# Substitutions in a nanobody against a Flavobacteriaceae glycoside hydrolase

The target is a glycoside hydrolase from Flavobacteriaceae: MKRTLFCIFFSVLILSCSSSKKVVSSNKSITKADKIVANALRYKGVKYKFGGTTRRGMDCSGVIYVAFGQENFSLPRVSRDMAKKGTKISLKKAQKGDLLFFKTDKNSRRINHVGLIVSTKKGQIRFIHSTTSRGVIISSLSEKYWYKSYVKATKVL

The starting binder is a nanobody, numbered sequentially along its chain: QVQLQESGGGLVQAGGSLRLSCAASGRTFSISSTGWFRQAPGKEREFVAAVNLNDGKTYNADSVKGRFTISRDNAKNTVSLQMNSLKPEDTAVYYCAALVILDRPGGYSEYWGQGTQVTVSS

Predicted complex (target, then binder):
Amino acid sequence: MKRTLFCIFFSVLILSCSSSKKVVSSNKSITKADKIVANALRYKGVKYKFGGTTRRGMDCSGVIYVAFGQENFSLPRVSRDMAKKGTKISLKKAQKGDLLFFKTDKNSRRINHVGLIVSTKKGQIRFIHSTTSRGVIISSLSEKYWYKSYVKATKVL
Amino acid sequence: QVQLQESGGGLVQAGGSLRLSCAASGRTFSISSTGWFRQAPGKEREFVAAVNLNDGKTYNADSVKGRFTISRDNAKNTVSLQMNSLKPEDTAVYYCAALVILDRPGGYSEYWGQGTQVTVSS
Repeated sequence: MKRTLFCIFFSVLILSCSSSKKVVSSNKSITKADKIVANALRYKGVKYKFGGTTRRGMDCSGVIYVAFGQENFSLPRVSRDMAKKGTKISLKKAQKGDLLFFKTDKNSRRINHVGLIVSTKKGQIRFIHSTTSRGVIISSLSEKYWYKSYVKATKVL
Repeated sequence: QVQLQESGGGLVQAGGSLRLSCAASGRTFSISSTGWFRQAPGKEREFVAAVNLNDGKTYNADSVKGRFTISRDNAKNTVSLQMNSLKPEDTAVYYCAALVILDRPGGYSEYWGQGTQVTVSS
């Protein structure tokens, strides 16, 4: 009889300890960059659609435009116009929420593609973008194709 | 390598109609999609309508659904935007845009025309 009651009290004490850990961990502020990246990540797997801004399909600037717009931050809709906004930064200073711009046409000097940085952990820059072949995916700037296509990074937040 | 020329803009009264045309020249066989964007004074450029030239499917922004119809004429390398029931808020510079998908994953080029003014008077 006494041993069963002791087990019940032990379970209650464990729940109390869990509450204490919750209080300690809740101080981390959610930045605007965190919210924008979270918005973009919800579109992962959406198919490519020229001019698209919905789950029925998105182009590269469309996914970023919507992700920022959901946090009341208005970016230009077209990637080459987006590239004119914000402050140019070095890749060493790039952070989550910064933008990467590319030129994917070897016969053009014009920016035509944009990605949103979602992580810089372990020095690996990963970005979300919409691609014509795979839709909205996460790629790494360490991939040779994206590294060679890279033009500049900007901070807009 | 692709050049786009818009035509058909102008002044029209509310409730009226206009037909815009976008003539493509150069390497037009490589175009995968053609569409229209617009930019009203003091606003960002917004999507209006597009056609996928591979399967013929069209789609419109919600703001123009039921009023605007995009169509293509492959023989003339043109894409047209029929704009009916025009409203003052349709006043903008209208840009033709073309997408060329390159033979690499994730690769493409965008081409833009110079724009044509549409003004809808109340």

All structures and outcomes here are computed predictions, with nothing measured in a laboratory.

1. The first step changes E to A at position 110, in the binder's CDR3 loop. The variant is predicted to lose affinity. Glutamate only grazes target V78, S79 and N112, and alanine makes no lasting contact. Binder R104 also comes near the like-charged target K106, so a poorer charge balance may be responsible. The starting design remains the template, the best design so far, on which each step builds.

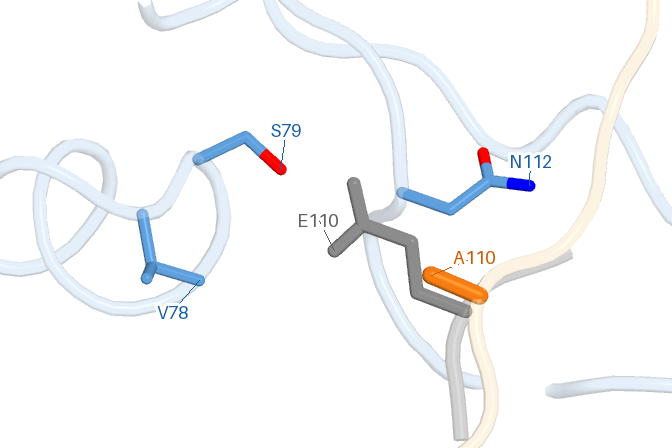
E to A at position 110, with the old side chain in gray, the new in orange, and target V78, S79 and N112 in blue. Here and below, any dashes link polar atoms that lie close in one sampled model; a bond that most other predictions lack is treated as absent in the text.

2. With A to M at position 50, in CDR2, predicted engagement of the target wanes. Alanine brushes target F50, and the longer methionine adds only a light touch on target K49. Binder R45 gains a salt bridge to target D81, but binder Y59 loses its hydrogen bond to the target F50 backbone, perhaps through crowding. Alanine stays.

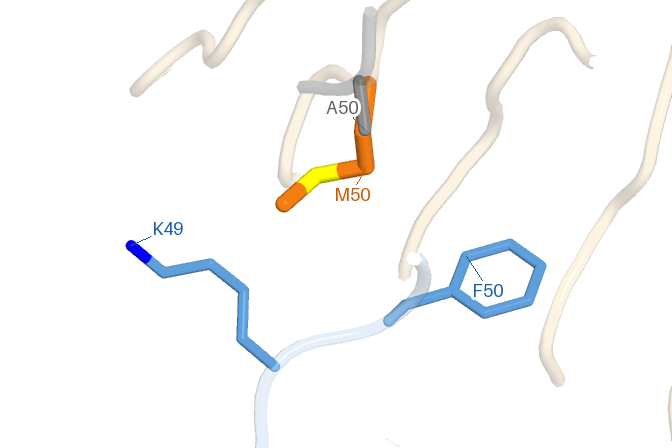
A to M at position 50, beside target K49 and F50.

3. Pairing I to V at position 101 with Y to W at position 108, both in CDR3, is likely a wash. Valine rests on target T132 as isoleucine does. Tryptophan preserves packing against target C60, H113 and T132, but gives up packing on N112 and the hydrogen bond to H113. Similar side chains seem tolerated, at least together, and the template is unchanged.

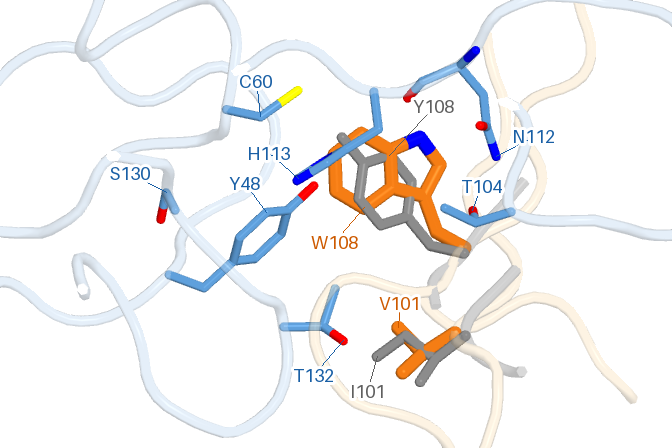
I to V at position 101 and Y to W at position 108, with target C60, N112, H113 and T132.

4. Calculations indicate that L to Q at position 102, in CDR3, favors complex formation. Leucine lies against target D105, whereas glutamine forms a hydrogen bond with it. An amide is plausibly a better neighbor for a carboxylate than a hydrocarbon is. Q102 enters the template.

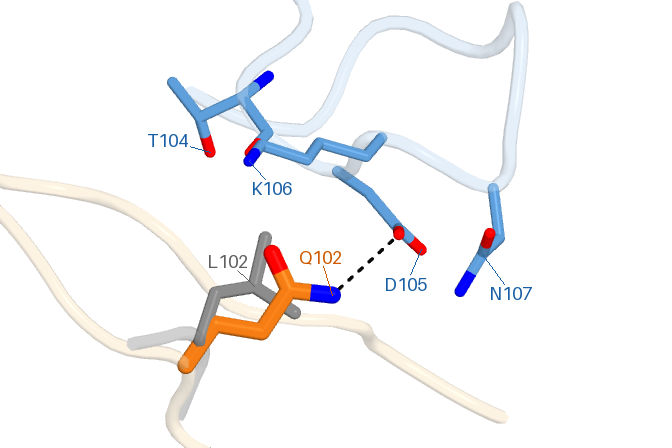
L to Q at position 102, near target D105 and K106.

5. The variant with I to W at position 101 is predicted to lose much of its affinity. Isoleucine sits against target T132, but tryptophan finds no stable partner. Despite some new contacts elsewhere, the hydrogen bonds from binder Q102 to target D105 and from the binder G106 backbone to target T104 disappear. The bulky ring probably displaces the loop, and isoleucine is retained.

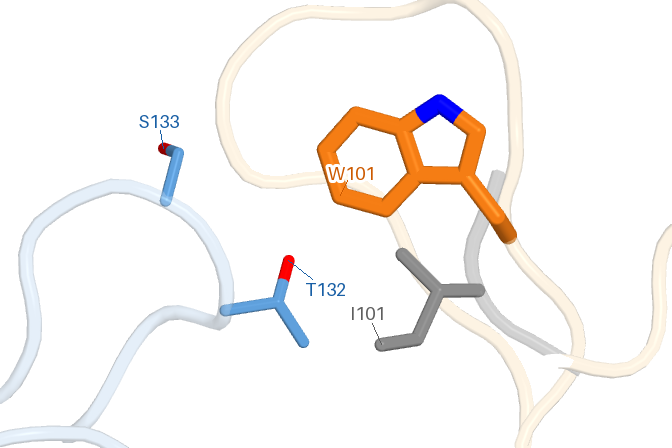
I to W at position 101, with target T132 and S133.

6. After S to D at position 109, in CDR3, modelled engagement weakens. Serine hydrogen-bonds to target D105, while aspartate sets a negative charge against that same acidic residue. Binder Q102 also loses its bond to D105. Repulsion is the likely cause, and the template keeps serine.

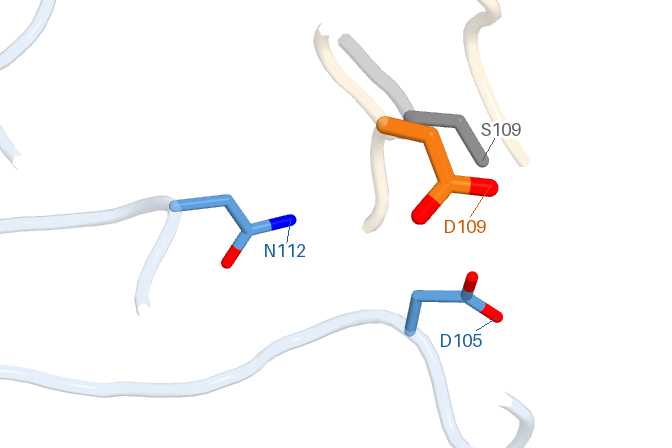
S to D at position 109, with target D105 and N112.

7. Y to L at position 108 is likely a setback. Leucine still contacts target N112 and T132 and adds target Y48, but it cannot make tyrosine's hydrogen bond to target H113. Giving up both the aromatic ring and the polar tip may be what costs it. The substitution is dropped.

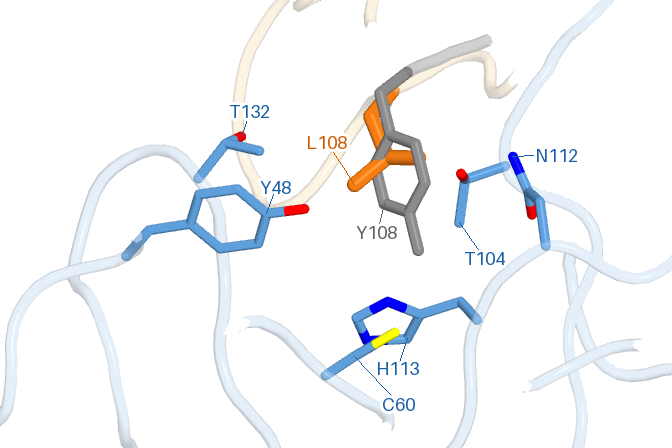
Y to L at position 108, among target Y48, N112, H113 and T132.

8. By calculation, S to Y at position 109 strongly disfavors complex formation. Tyrosine presses against target T104 and D105, replacing serine's hydrogen bond to D105, and binder Q102 again loses its own bond there. The site appears to suit a small hydrogen-bond donor far better than a large ring. Serine stays.

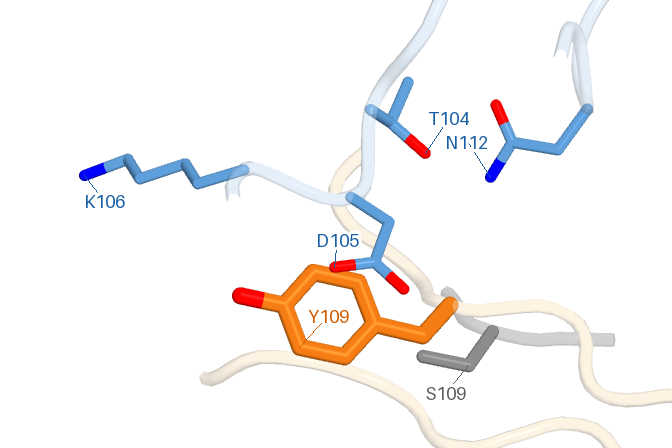
S to Y at position 109, with target T104, D105 and K106.

9. The variant with L to G at position 99, in CDR3, is expected to lose affinity sharply. Leucine nestles against target Y48 and F50, and glycine has no side chain to cover these rings. The variant cannot be placed reliably on the target, so lost packing is an inference from the template alone. Leucine is kept.

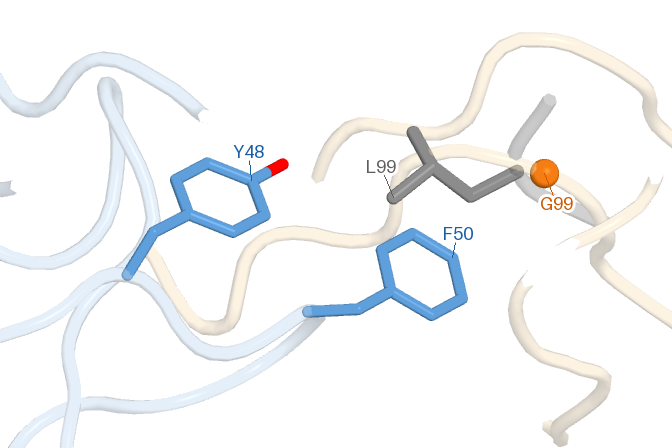
L to G at position 99, with the variant overlaid on the template's pose beside target Y48 and F50.

10. With A to P at position 97, at the start of CDR3, predicted engagement persists about unchanged. Proline touches target F50 just as alanine does, suggesting that either compact nonpolar residue serves. The template is left as it is.

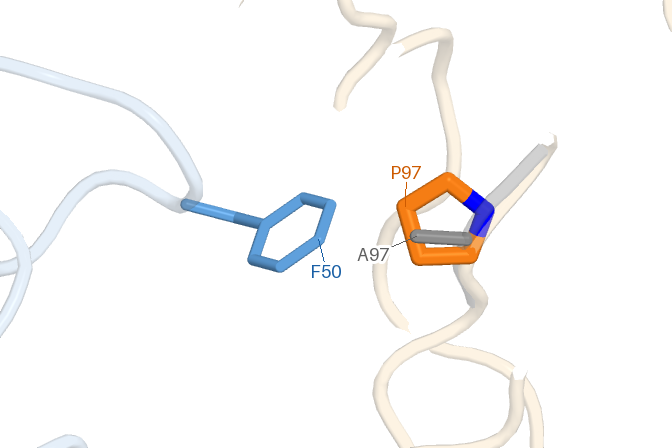
A to P at position 97, next to target F50.

11. Y to I at position 108 is likely a change for the worse. Isoleucine keeps contact with target T132 but loses the packing on target N112 and the hydrogen bond to target H113. Binder Q102, P105 and G106 also lose hydrogen bonds, although binder Y111 gains one to target D105. Like leucine, isoleucine offers neither ring nor polar group, which may explain their shared outcome. It is not adopted.

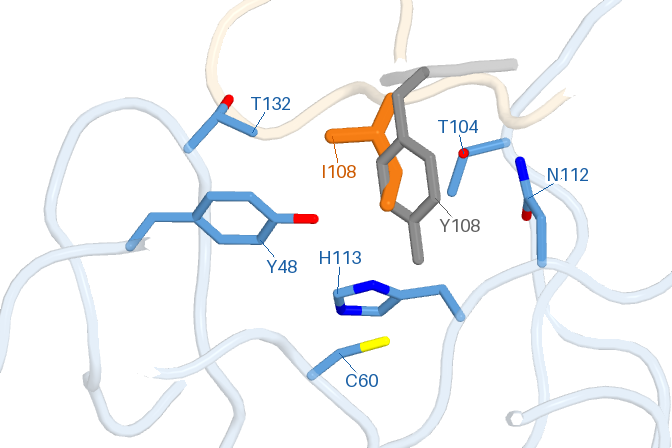
Y to I at position 108, with target N112, H113 and T132.

12. Calculations indicate that Y to E at position 108 is roughly neutral toward complex formation. Glutamate lies along target Y48 and T132 and, like tyrosine, hydrogen-bonds to target H113. Binder S109 gains a bond to target N112. These polar contacts may offset the missing ring. The template retains tyrosine.

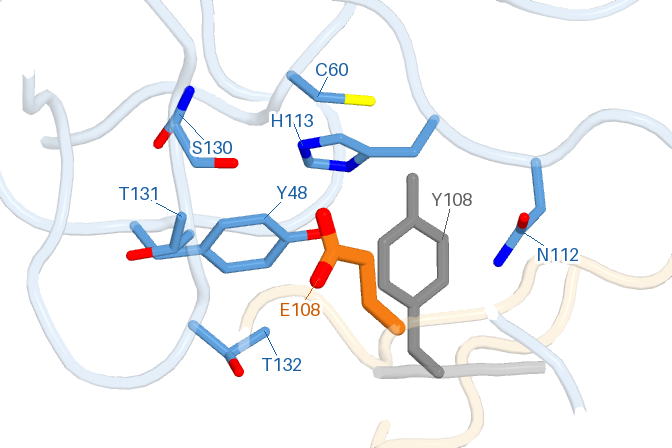
Y to E at position 108, with target Y48, H113 and T132.

13. The variant combining S to Y at position 33, in CDR1, with G to L at position 107, in CDR3, is predicted to keep about the same affinity. Tyrosine meets target F50 as serine does. Leucine settles against target T104 and Y145, which glycine only skims, but hydrogen bonds from binder Q102 to target D105 and from the binder P105 backbone to target Y145 are lost. Gains and losses may cancel, and neither substitution is carried forward.

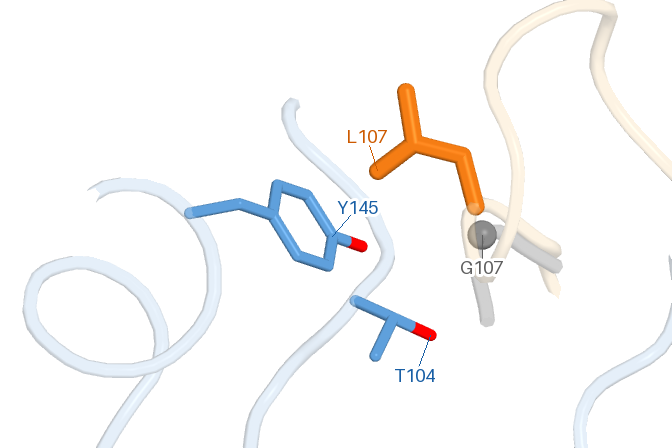
G to L at position 107, with target T104 and Y145.

14. With Y to F at position 108, modelled engagement intensifies. Phenylalanine lacks the hydroxyl and makes no hydrogen bond to target H113, yet it stays against target N112 and T132 and keeps its backbone bond to N112. Binder R104 now contacts target Y145, but it does so in poorer variants too. The ring seems sufficient here, although the contacts do not explain the gain. F108 joins the template.

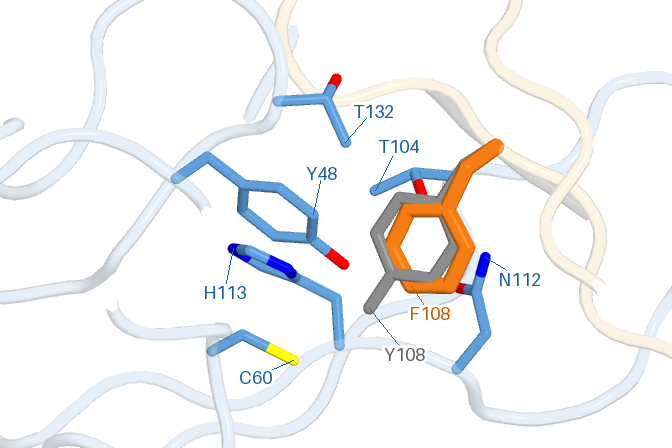
Y to F at position 108, with target N112, H113 and T132.

15. S to E at position 33 together with Y to T at position 59, in CDR2, is likely a setback. Glutamate keeps the contact with target F50 and adds a salt bridge to target K49. Threonine scarcely reaches K49, whereas tyrosine lies against both residues and bonds to the F50 backbone. That loss may outweigh the salt bridge, but the two effects cannot be separated. Both substitutions are set aside.

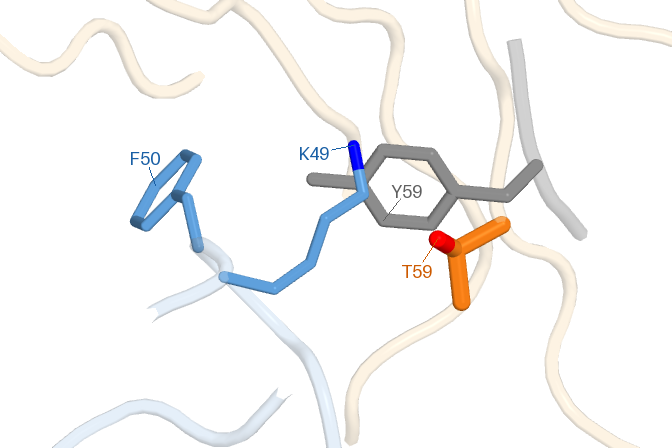
Y to T at position 59, with target K49 and F50.

16. Calculations indicate that Y to V at position 59 together with L to Q at position 99 favors complex formation. Valine holds on to target K49 while giving up tyrosine's contacts with target F50. Glutamine preserves leucine's packing against target Y48 and F50 and adds a hydrogen bond to Y48. Elsewhere, binder A50 gains packing on F50 as binder A97 loses it, and binder R45 forms a salt bridge with target D81, though binder E44 also nears that like charge. Neither substitution can be credited alone, and both enter the template.

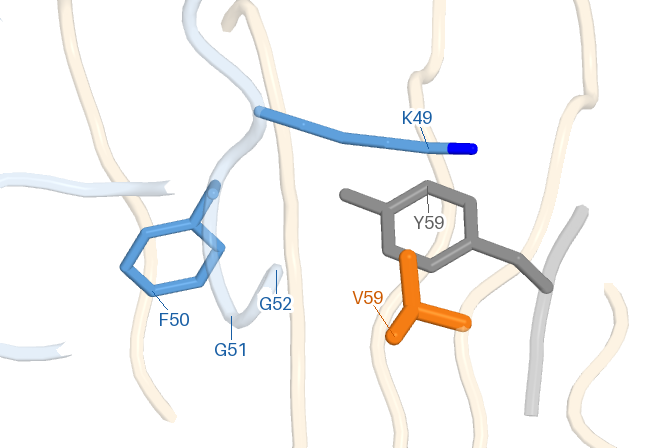
Y to V at position 59, with target K49, F50, G51 and G52.

The best design overall carries V59, Q99, Q102 and F108. Its interface is modelled with confidence, and it is predicted to bind far better than the starting design.

Its sequence is: QVQLQESGGGLVQAGGSLRLSCAASGRTFSISSTGWFRQAPGKEREFVAAVNLNDGKTVNADSVKGRFTISRDNAKNTVSLQMNSLKPEDTAVYYCAAQVIQDRPGGFSEYWGQGTQVTVSS

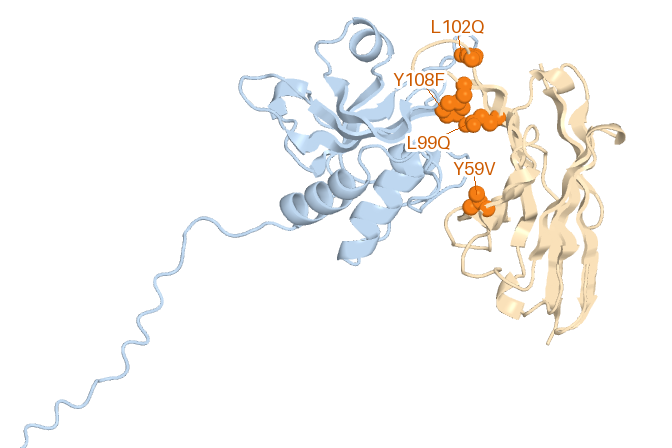
The final complex, with the target in pale blue, the binder in pale orange and the substituted side chains as orange spheres.

The predictions favor an interface carried largely by CDR3. Binder position 108, against target N112 and T132, does best with phenylalanine. Glutamate roughly matches tyrosine, as does tryptophan alongside V101, while leucine and isoleucine fall short. Target D105 favors uncharged hydrogen-bond donors, supplied by binder Q102 and S109. Position 99 appears to need a side chain long enough to cover target Y48 and F50, and glutamine there does well when paired with valine at 59. Position 101 suits a modest aliphatic residue against target T132.

Around this core, the models favor keeping binder A50 small and retaining binder E110, which pairs with target R80 in the final complex. Framework residues F37, E44, R45, F47 and W112 add contacts, though their preferences are untested. The choices predicted to cost most are glycine at 99, tryptophan at 101 and tyrosine at 109, and a negative charge at 109, facing target D105, is also best avoided.